Designing a nanobody against a DUF4375 protein

The starting design is a 113-residue nanobody that rests all three of its binding loops, CDR1, CDR2 and CDR3, on a largely helical face of a DUF4375 domain-containing protein from Desulfosarcina. Every structure and outcome here is a computed prediction, not a measurement.

Target sequence: MSDTENTDNDVPRAGEQLFQFAIDRGDMNTILDRLPFDVPEKRVALEYEIQILRIISVGWAIAFFLGDSALKAPLGQQFWEHVRAFSETLSSSASLTVGTDIDYFDILKQRLDYYVAALDSAEGIDQPALAIGPAFAGVCGDRDDACTILAGSKMFVHTIDAVREYLGPAVTVEG

Starting nanobody: QVQLQESGGGLVQPGGSLRLSCAASGTNSNSAYQGWYRQAPGKERELVASIFFNILKSYAESVEGRFTISRDNVKNTLYLQMNSLKPEDTAMYYCRDYISRSWGQGTQVTVSS

Backbone model:
């Protein structure tokens, strides 16, 4: 008798929940607070770039873990549509505050190409976190800084693990 | 595995247009994370355009405004519409699937008077 069990398996709700996870700042604060960064003015730039990395990591995990699932395209589209709307809000707020046009979505596109290239490298194929950490440090201007590398790697790994758990039964294991 | 097959290349005059296609088949062929690359003789392969979930589309500066990337999810086919072609666009063009890590065989585009 459970015709309603349940479950409200609906793609728009899942896309919104993944989006809310992508923009949540808790993990970012935990990671950045626990590393011995000693230049306070770099914190704002680190928060900016690690937030972008988290959004991109959620999107990549959707594409990677859903395999041939019929959910992949509609879920990814819902997720990125939420990101696009969010980006428009951020760009509008920045324009009103600083008086210059900032296109956050264009920055996301540039960073997505950049991180996908890192994941597509020989090292990224074998050990994705080891490619992402240095890539993150590169966009932060601290290419060889161990704390910055570790922050990027930690954010990527924590994010893709959480998305995999959230997707649960829909995950397709690649051999 | 995923198989990618490009088509639509050819010889065209400067200012002309071509439309490249990349048909995907096989397991995990619905990647949604794809791109077009090109490689001229003696040069490294370079990214021309990328598309992610039909939402994010990016272009190399040299082709911005002239090329358009798109995807037909029903046909599982990636497209590159190339307008206002220039001799420097002459190259072998490849499609890339970022999730399956597959390349197509390439299709030649030659822009010459």
């Amino acid at each position: 008798m459970s015709d309603t069990e349940n479950t409200d398996n609906d793609v728009p709700r899942a896309g919104e929940q993944l989006f809310q996870f992508a923009i949540d700042r808790g993990d970012m604060n935990t990671i950045l607070d626990r590393l011995p960064f000693d230049v306070p003015e770099k914190r704002v730039a680190l928060e900016y770039e690690i937030q972008i990395l988290r959004i991109i990591s959620v999107g990549w995990a959707i594409a990677f873990f859903l395999g041939d699932s019929a959910l992949k395209a509609p879920l990814g589209q819902q997720f990125w549509e939420h990101v696009r709307a969010f980006s428009e809000t951020l760009s509008s707020s920045a324009s009103l505050t600083v008086g210059t046009d900032i296109d956050y979505f264009d920055i996301l596109k540039q960073r997505l190409d950049y991180y996908v290239a890192a994941l597509d490298s020989a090292e990224g194929i074998d050990q994705p976190a080891l490619a992402i950490g240095p890539a993150f440090a590169g966009v932060c201007g601290d290419r060889d800084d161990a704390c910055t590398i570790l922050a990027g790697s930690k954010m990527f790994v924590h994010t893709i693990d959480a998305v995999r758990e959230y997707l649960g039964p829909a995950v397709t294991v690649e051999g | 595995q995923v198989q990618l097959q490009e088509s639509g290349g050819g010889l065209v005059q400067p200012g002309g247009s071509l439309r490249l296609s990349c048909a995907a088949s096989g397991t995990n062929s619905n990647s949604a994370y794809q791109g077009w690359y090109r490689q001229a003789p003696g040069k490294e392969r370079e990214l021309v355009a990328s598309i992610f979930f039909n939402i994010l589309k990016s272009y190399a500066e040299s082709v911005e405004g002239r090329f358009t990337i798109s995807r037909d999810n029903v046909k599982n086919t990636l497209y590159l519409q190339m307008n206002s072609l220039k001799p420097e666009d002459t190259a072998m063009y490849y499609c890339r699937d970022y999730i399956s890590r597959s390349w197509g065989q390439g299709t030649q585009v030659t822009v010459s008077s």

Numbering runs sequentially along each chain, not by an antibody scheme. The binder's Tyr33, Phe52, Phe53, Ile55, Leu56 and Ile99 cover a hydrophobic surface around target Trp60, Ala63, Trp80, Leu112 and Val116. Its polar groups meet target Asp68, Asp113 and Asp120.

The first variant pairs Y33F in CDR1 with N54D in CDR2. Tyr33 hydrogen-bonds to the target backbone at Gly59 and Trp60, while Asn54 only grazes target Gln77. Does the binder now hold more or less avidly? Far less, the prediction says, and no reliable pose emerges. The missing hydroxyl or the added charge could be responsible.

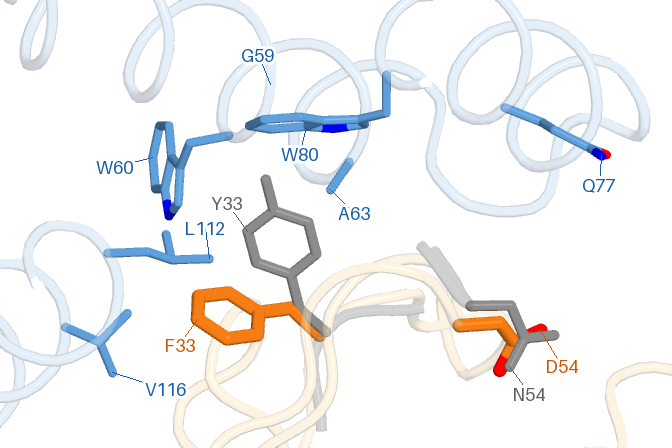
Y33F and N54D near target Gly59, Trp60 and Gln77, with old side chains gray, new ones orange and target residues blue. Each close-up shows one of several predicted models, with close polar atoms joined by dashes; a bond that most other predictions lack is treated as absent in the text.

S58E replaces a CDR2 serine that hydrogen-bonds to target Asp113. Would this variant bind better or worse than the start? Worse, as modelled. The glutamate lies near target Asp106 and Asp113, so repulsion between like charges is a likely cause.

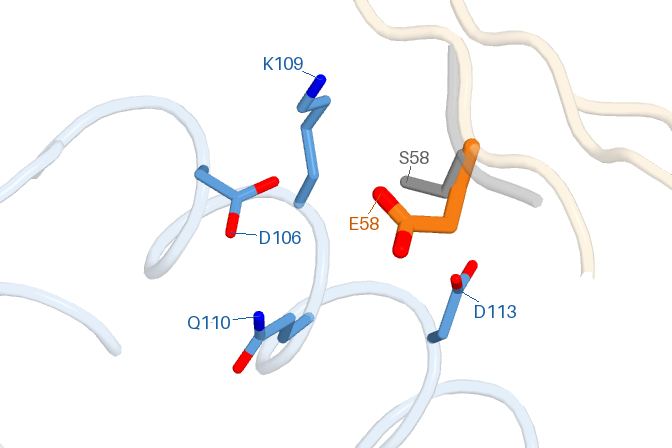
S58E with target Asp106, Lys109 and Asp113.

Asn30 in CDR1 brushes the target loop from Gly67 to Ser69, along with Lys72. Is N30F expected to increase affinity? No, a large decrease is expected, and the binder's placement becomes uncertain. A bulky hydrophobic ring may be unsuited to this polar edge.

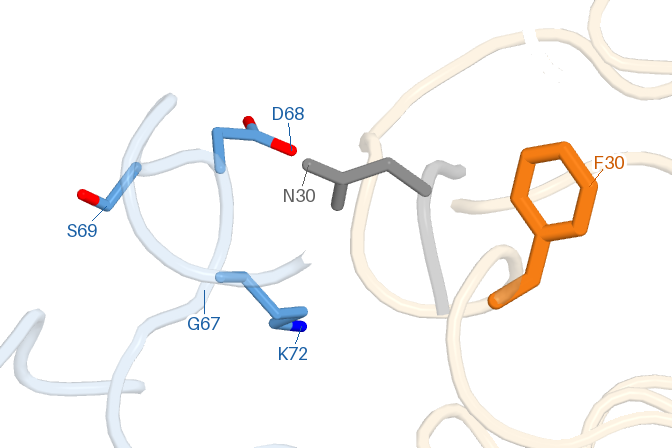
N30F, overlaid on the earlier pose, beside target Gly67, Asp68, Ser69 and Lys72.

Arg96 in CDR3 forms a salt bridge with target Asp120. What comes of R96G? A reduction in predicted binding. Glycine makes no lasting contact, and hydrogen bonds from binder Asn28 and Tyr33 are lost or rearranged. Losing the charge pair probably matters, and glycine may also loosen the loop.

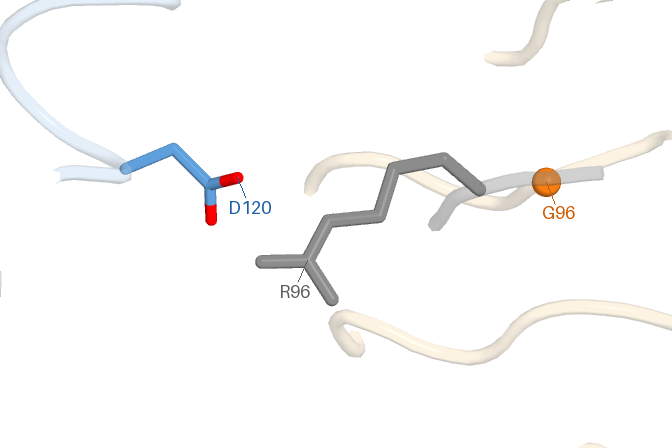
R96G opposite target Asp120.

Lys57 in CDR2 hydrogen-bonds through its backbone to target Lys109. After K57I, is binding more or less avid? More avid, by prediction, making this the best design so far. The backbone bond stays, and binder Phe53 gains contact with target Ile62. Isoleucine adds no contact itself, so it may help by steadying the strand or removing a positive charge near the target's lysine.

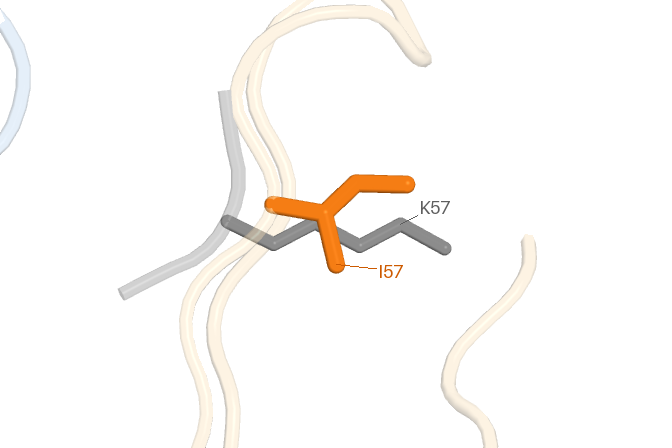
K57I, with no target residue near enough to draw.

With K57I carried forward, F53L alters a CDR2 ring nestled among target Ile62, Ala63, Lys72, Ala73, Gly76 and Trp80. Would leucine bind better or worse? Far worse, as computed, with no dependable pose. Leucine is hydrophobic too, which suggests that this pocket needs the ring's size and flat shape.

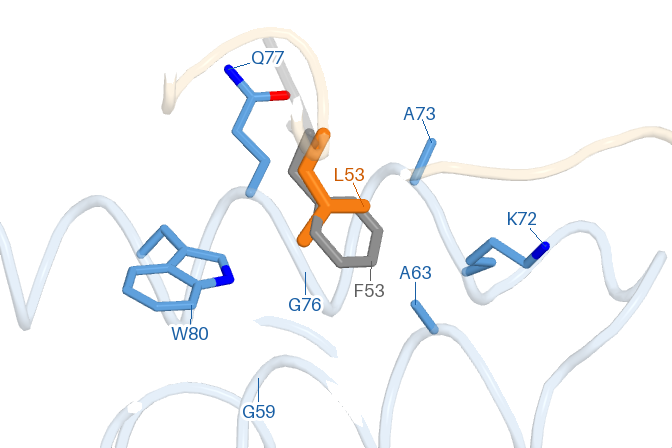
F53L among target Ala63, Lys72, Ala73, Gly76 and Trp80.

Neighboring Phe52 now leans on target Gly59, Ala63, Trp80 and Leu112. Should F52L, together with F53H in the pocket just described, raise affinity? No, a steep fall is predicted, and the binder finds no settled position. A smaller side chain and a more polar ring plausibly weaken the packing, though their effects cannot be separated.

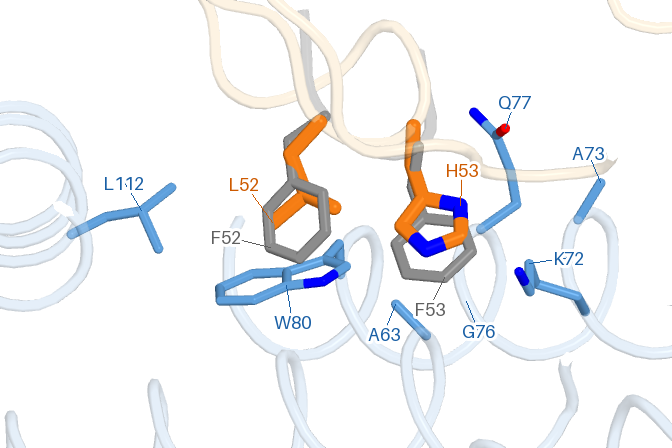
F52L and F53H with target Ala63, Gly76, Trp80 and Leu112.

Asn28 in CDR1 makes a backbone hydrogen bond to target Asp68. What does N28L do to binding? The prediction is a reduction. Leucine keeps the bond and touches target Gly67, Asp68 and Glu174, while binder Phe53 loses target Ile62. Extra contact may be unhelpful when it puts a greasy group against acids.

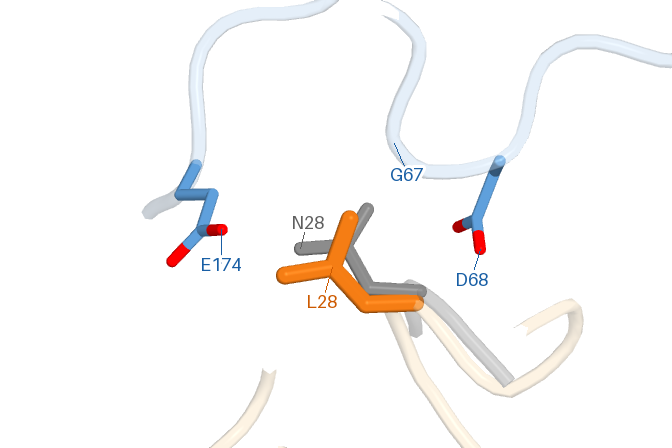
N28L beside target Gly67, Asp68 and Glu174.

In the best design so far, Tyr33 rests on target Leu112 and Val116, and Phe52 on the patch around target Trp80. Do Y33R and F52K together make binding more or less avid? Much less, in the prediction, which gives no trustworthy pose. Burying charges on a hydrophobic surface is probably costly.

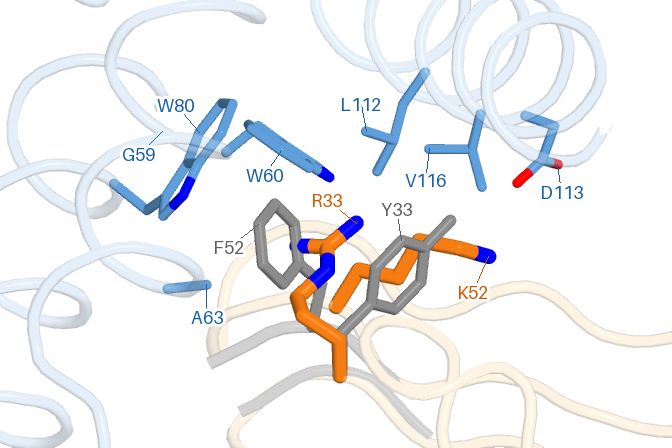
Y33R and F52K, overlaid on the earlier pose, near target Trp80, Leu112 and Val116.

Ala32 in CDR1 hardly reaches target Ala63 and Lys72, while Leu56 in CDR2 lies against target Trp80, Phe105 and Lys109. Would A32V with L56V bind better or worse? Better, as modelled, and both swaps are kept. Val32 packs against target Ala63, Lys72 and Ala73, Val56 retains target Trp80 and Lys109, and Phe53 adds target Gln77. Filling space at position 32 may help, but neither swap is tested alone.

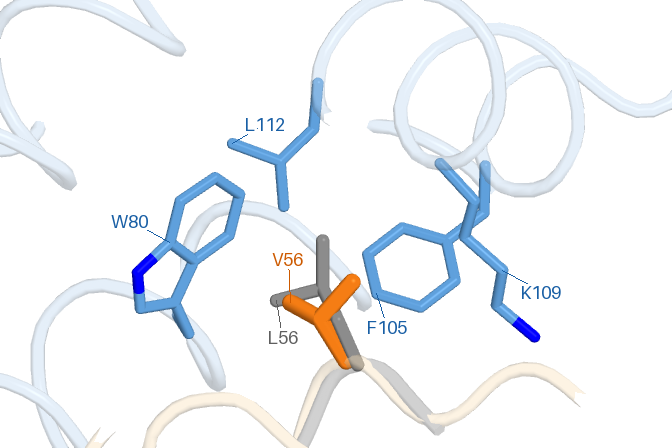
L56V with target Trp80, Phe105, Lys109 and Leu112.

The next variant combines N28K, at the backbone bond to target Asp68, with V56L, against target Trp80 and Lys109. Is affinity expected to rise? No, it is expected to fall. Lys28 keeps the bond and Leu56 regains target Phe105, but Phe53 loses target Gln77. The longer leucine might nudge the loop, although the lysine could equally be at fault.

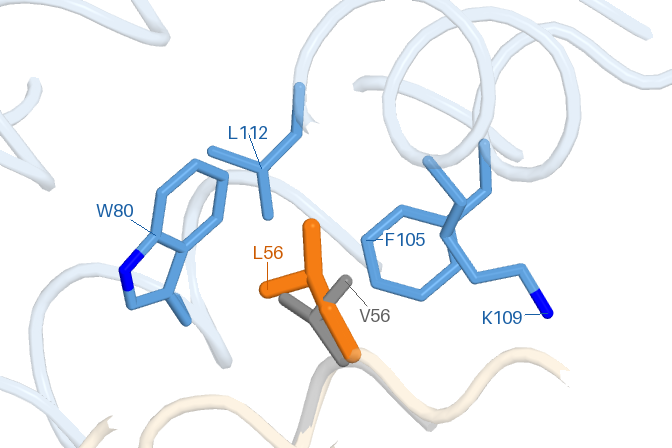
V56L with target Trp80, Phe105, Lys109 and Leu112.

Phe52 still spans target Gly59, Ala63, Trp80 and Leu112. What is the outcome of F52T? A large loss of predicted binding. Threonine reaches only Trp80 and Leu112 of that patch, and binder Val32, Ile55 and Arg101 also lose contacts. A small side chain apparently cannot stand in for the ring.

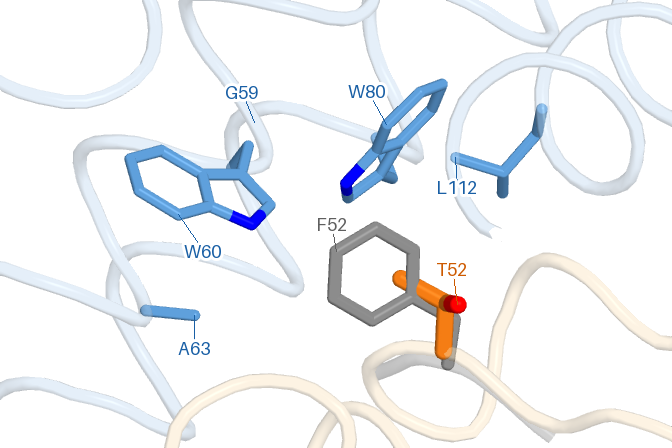
F52T near target Gly59, Ala63, Trp80 and Leu112.

Ser29 in CDR1 has a backbone hydrogen bond to target Asp68, and Phe53 fills its pocket beside target Trp80. After S29I and F53L, is binding more or less avid? Far less, by computation, with no convincing pose. F53L alone was already damaging, so this says little about S29I.

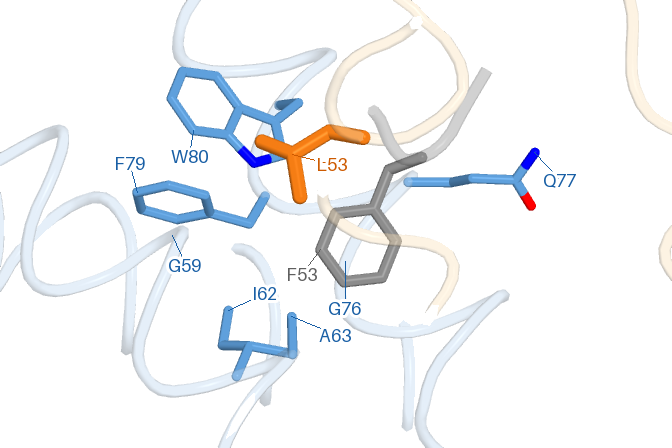
F53L, overlaid on the earlier pose, among target Ile62, Ala63, Gly76 and Trp80.

Y33F now comes alone, removing the hydroxyl from a ring that touches target Leu112 and Val116. Would it bind better or worse than the best design so far? Far worse, the prediction says. Phe33 adds contact with target Trp60 and Ala63, but binder Phe52 leaves target Gly59, Ala63 and Trp80. The hydroxyl, hydrogen-bonded in the starting design, may help position both rings, though the contacts do not fully explain the drop.

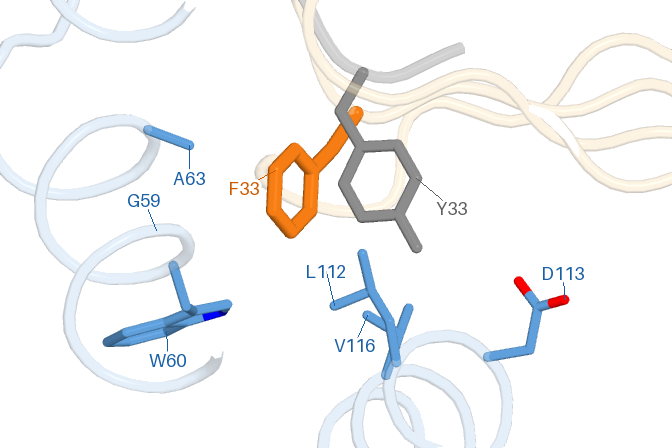
Y33F with target Trp60, Ala63, Leu112 and Val116.

F52Y adds a hydroxyl to the ring lying on target Gly59, Ala63, Trp80 and Leu112. Is an increase in affinity expected? Yes, an increase is predicted, and the swap is kept. Tyr52 sits on target Leu112 and Val116 and hydrogen-bonds to Asp113. Binder Asn28 and Asn30 gain contacts around target Gly67, while Val32 loses some packing. Tyrosine probably helps by keeping a ring while reaching a polar partner.

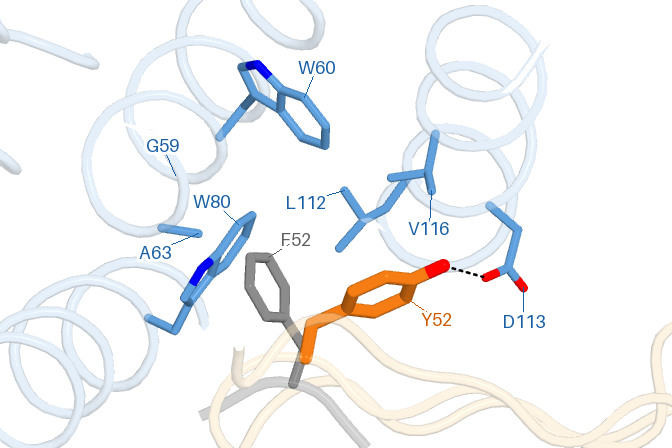
F52Y with target Trp80, Leu112, Asp113 and Val116.

With Tyr52 in place, Phe53 remains enclosed by target Ile62, Ala63, Lys72, Ala73, Gly76 and Trp80. What follows from F53N? A sharp reduction in modelled binding. Asparagine hydrogen-bonds to the target backbone at Ala73 and touches Gly76, Gln77 and Trp80, but no longer reaches Ile62 or Ala63. Binder Tyr33 also loses its bonds to the target backbone. The new bond seems a poor trade for a filled pocket.

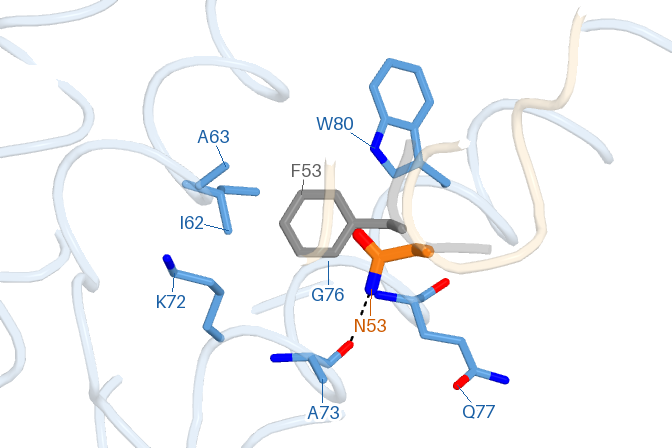
F53N among target Ile62, Ala63, Ala73, Gly76 and Trp80.

The best design overall carries A32V, F52Y, L56V and K57I. It is predicted to bind far better than the start, with a confidently modelled interface.

Final nanobody: QVQLQESGGGLVQPGGSLRLSCAASGTNSNSVYQGWYRQAPGKERELVASIYFNIVISYAESVEGRFTISRDNVKNTLYLQMNSLKPEDTAMYYCRDYISRSWGQGTQVTVSS

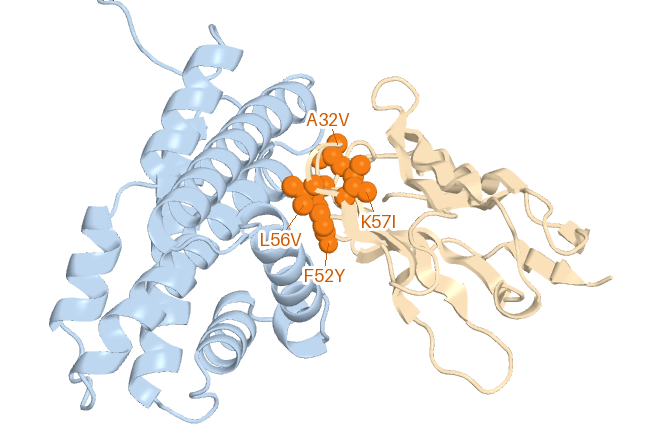
The final complex, with the target pale blue, the binder pale orange and side chains that differ from the start as orange spheres.

Against this target, the predictions favor a binder with an aromatic center: phenylalanine at 53 for the pocket beside target Trp80, tyrosine at 33 for the target backbone at Gly59 and Trp60, and tyrosine at 52 for target Asp113. Around it they favor isoleucine at 57 and valines at 32 and 56, the valines supported only as a pair. The preferred rim is polar, with Asn28 and Asn30 at the target's Asp68 loop, Ser58 at its Asp113 and Arg96 at its Asp120. The predictions argue against replacing the central rings with smaller or charged side chains, removing the Tyr33 hydroxyl or the Arg96 salt bridge, placing an acid at 58, or putting bulky hydrophobic residues at 28 or 30.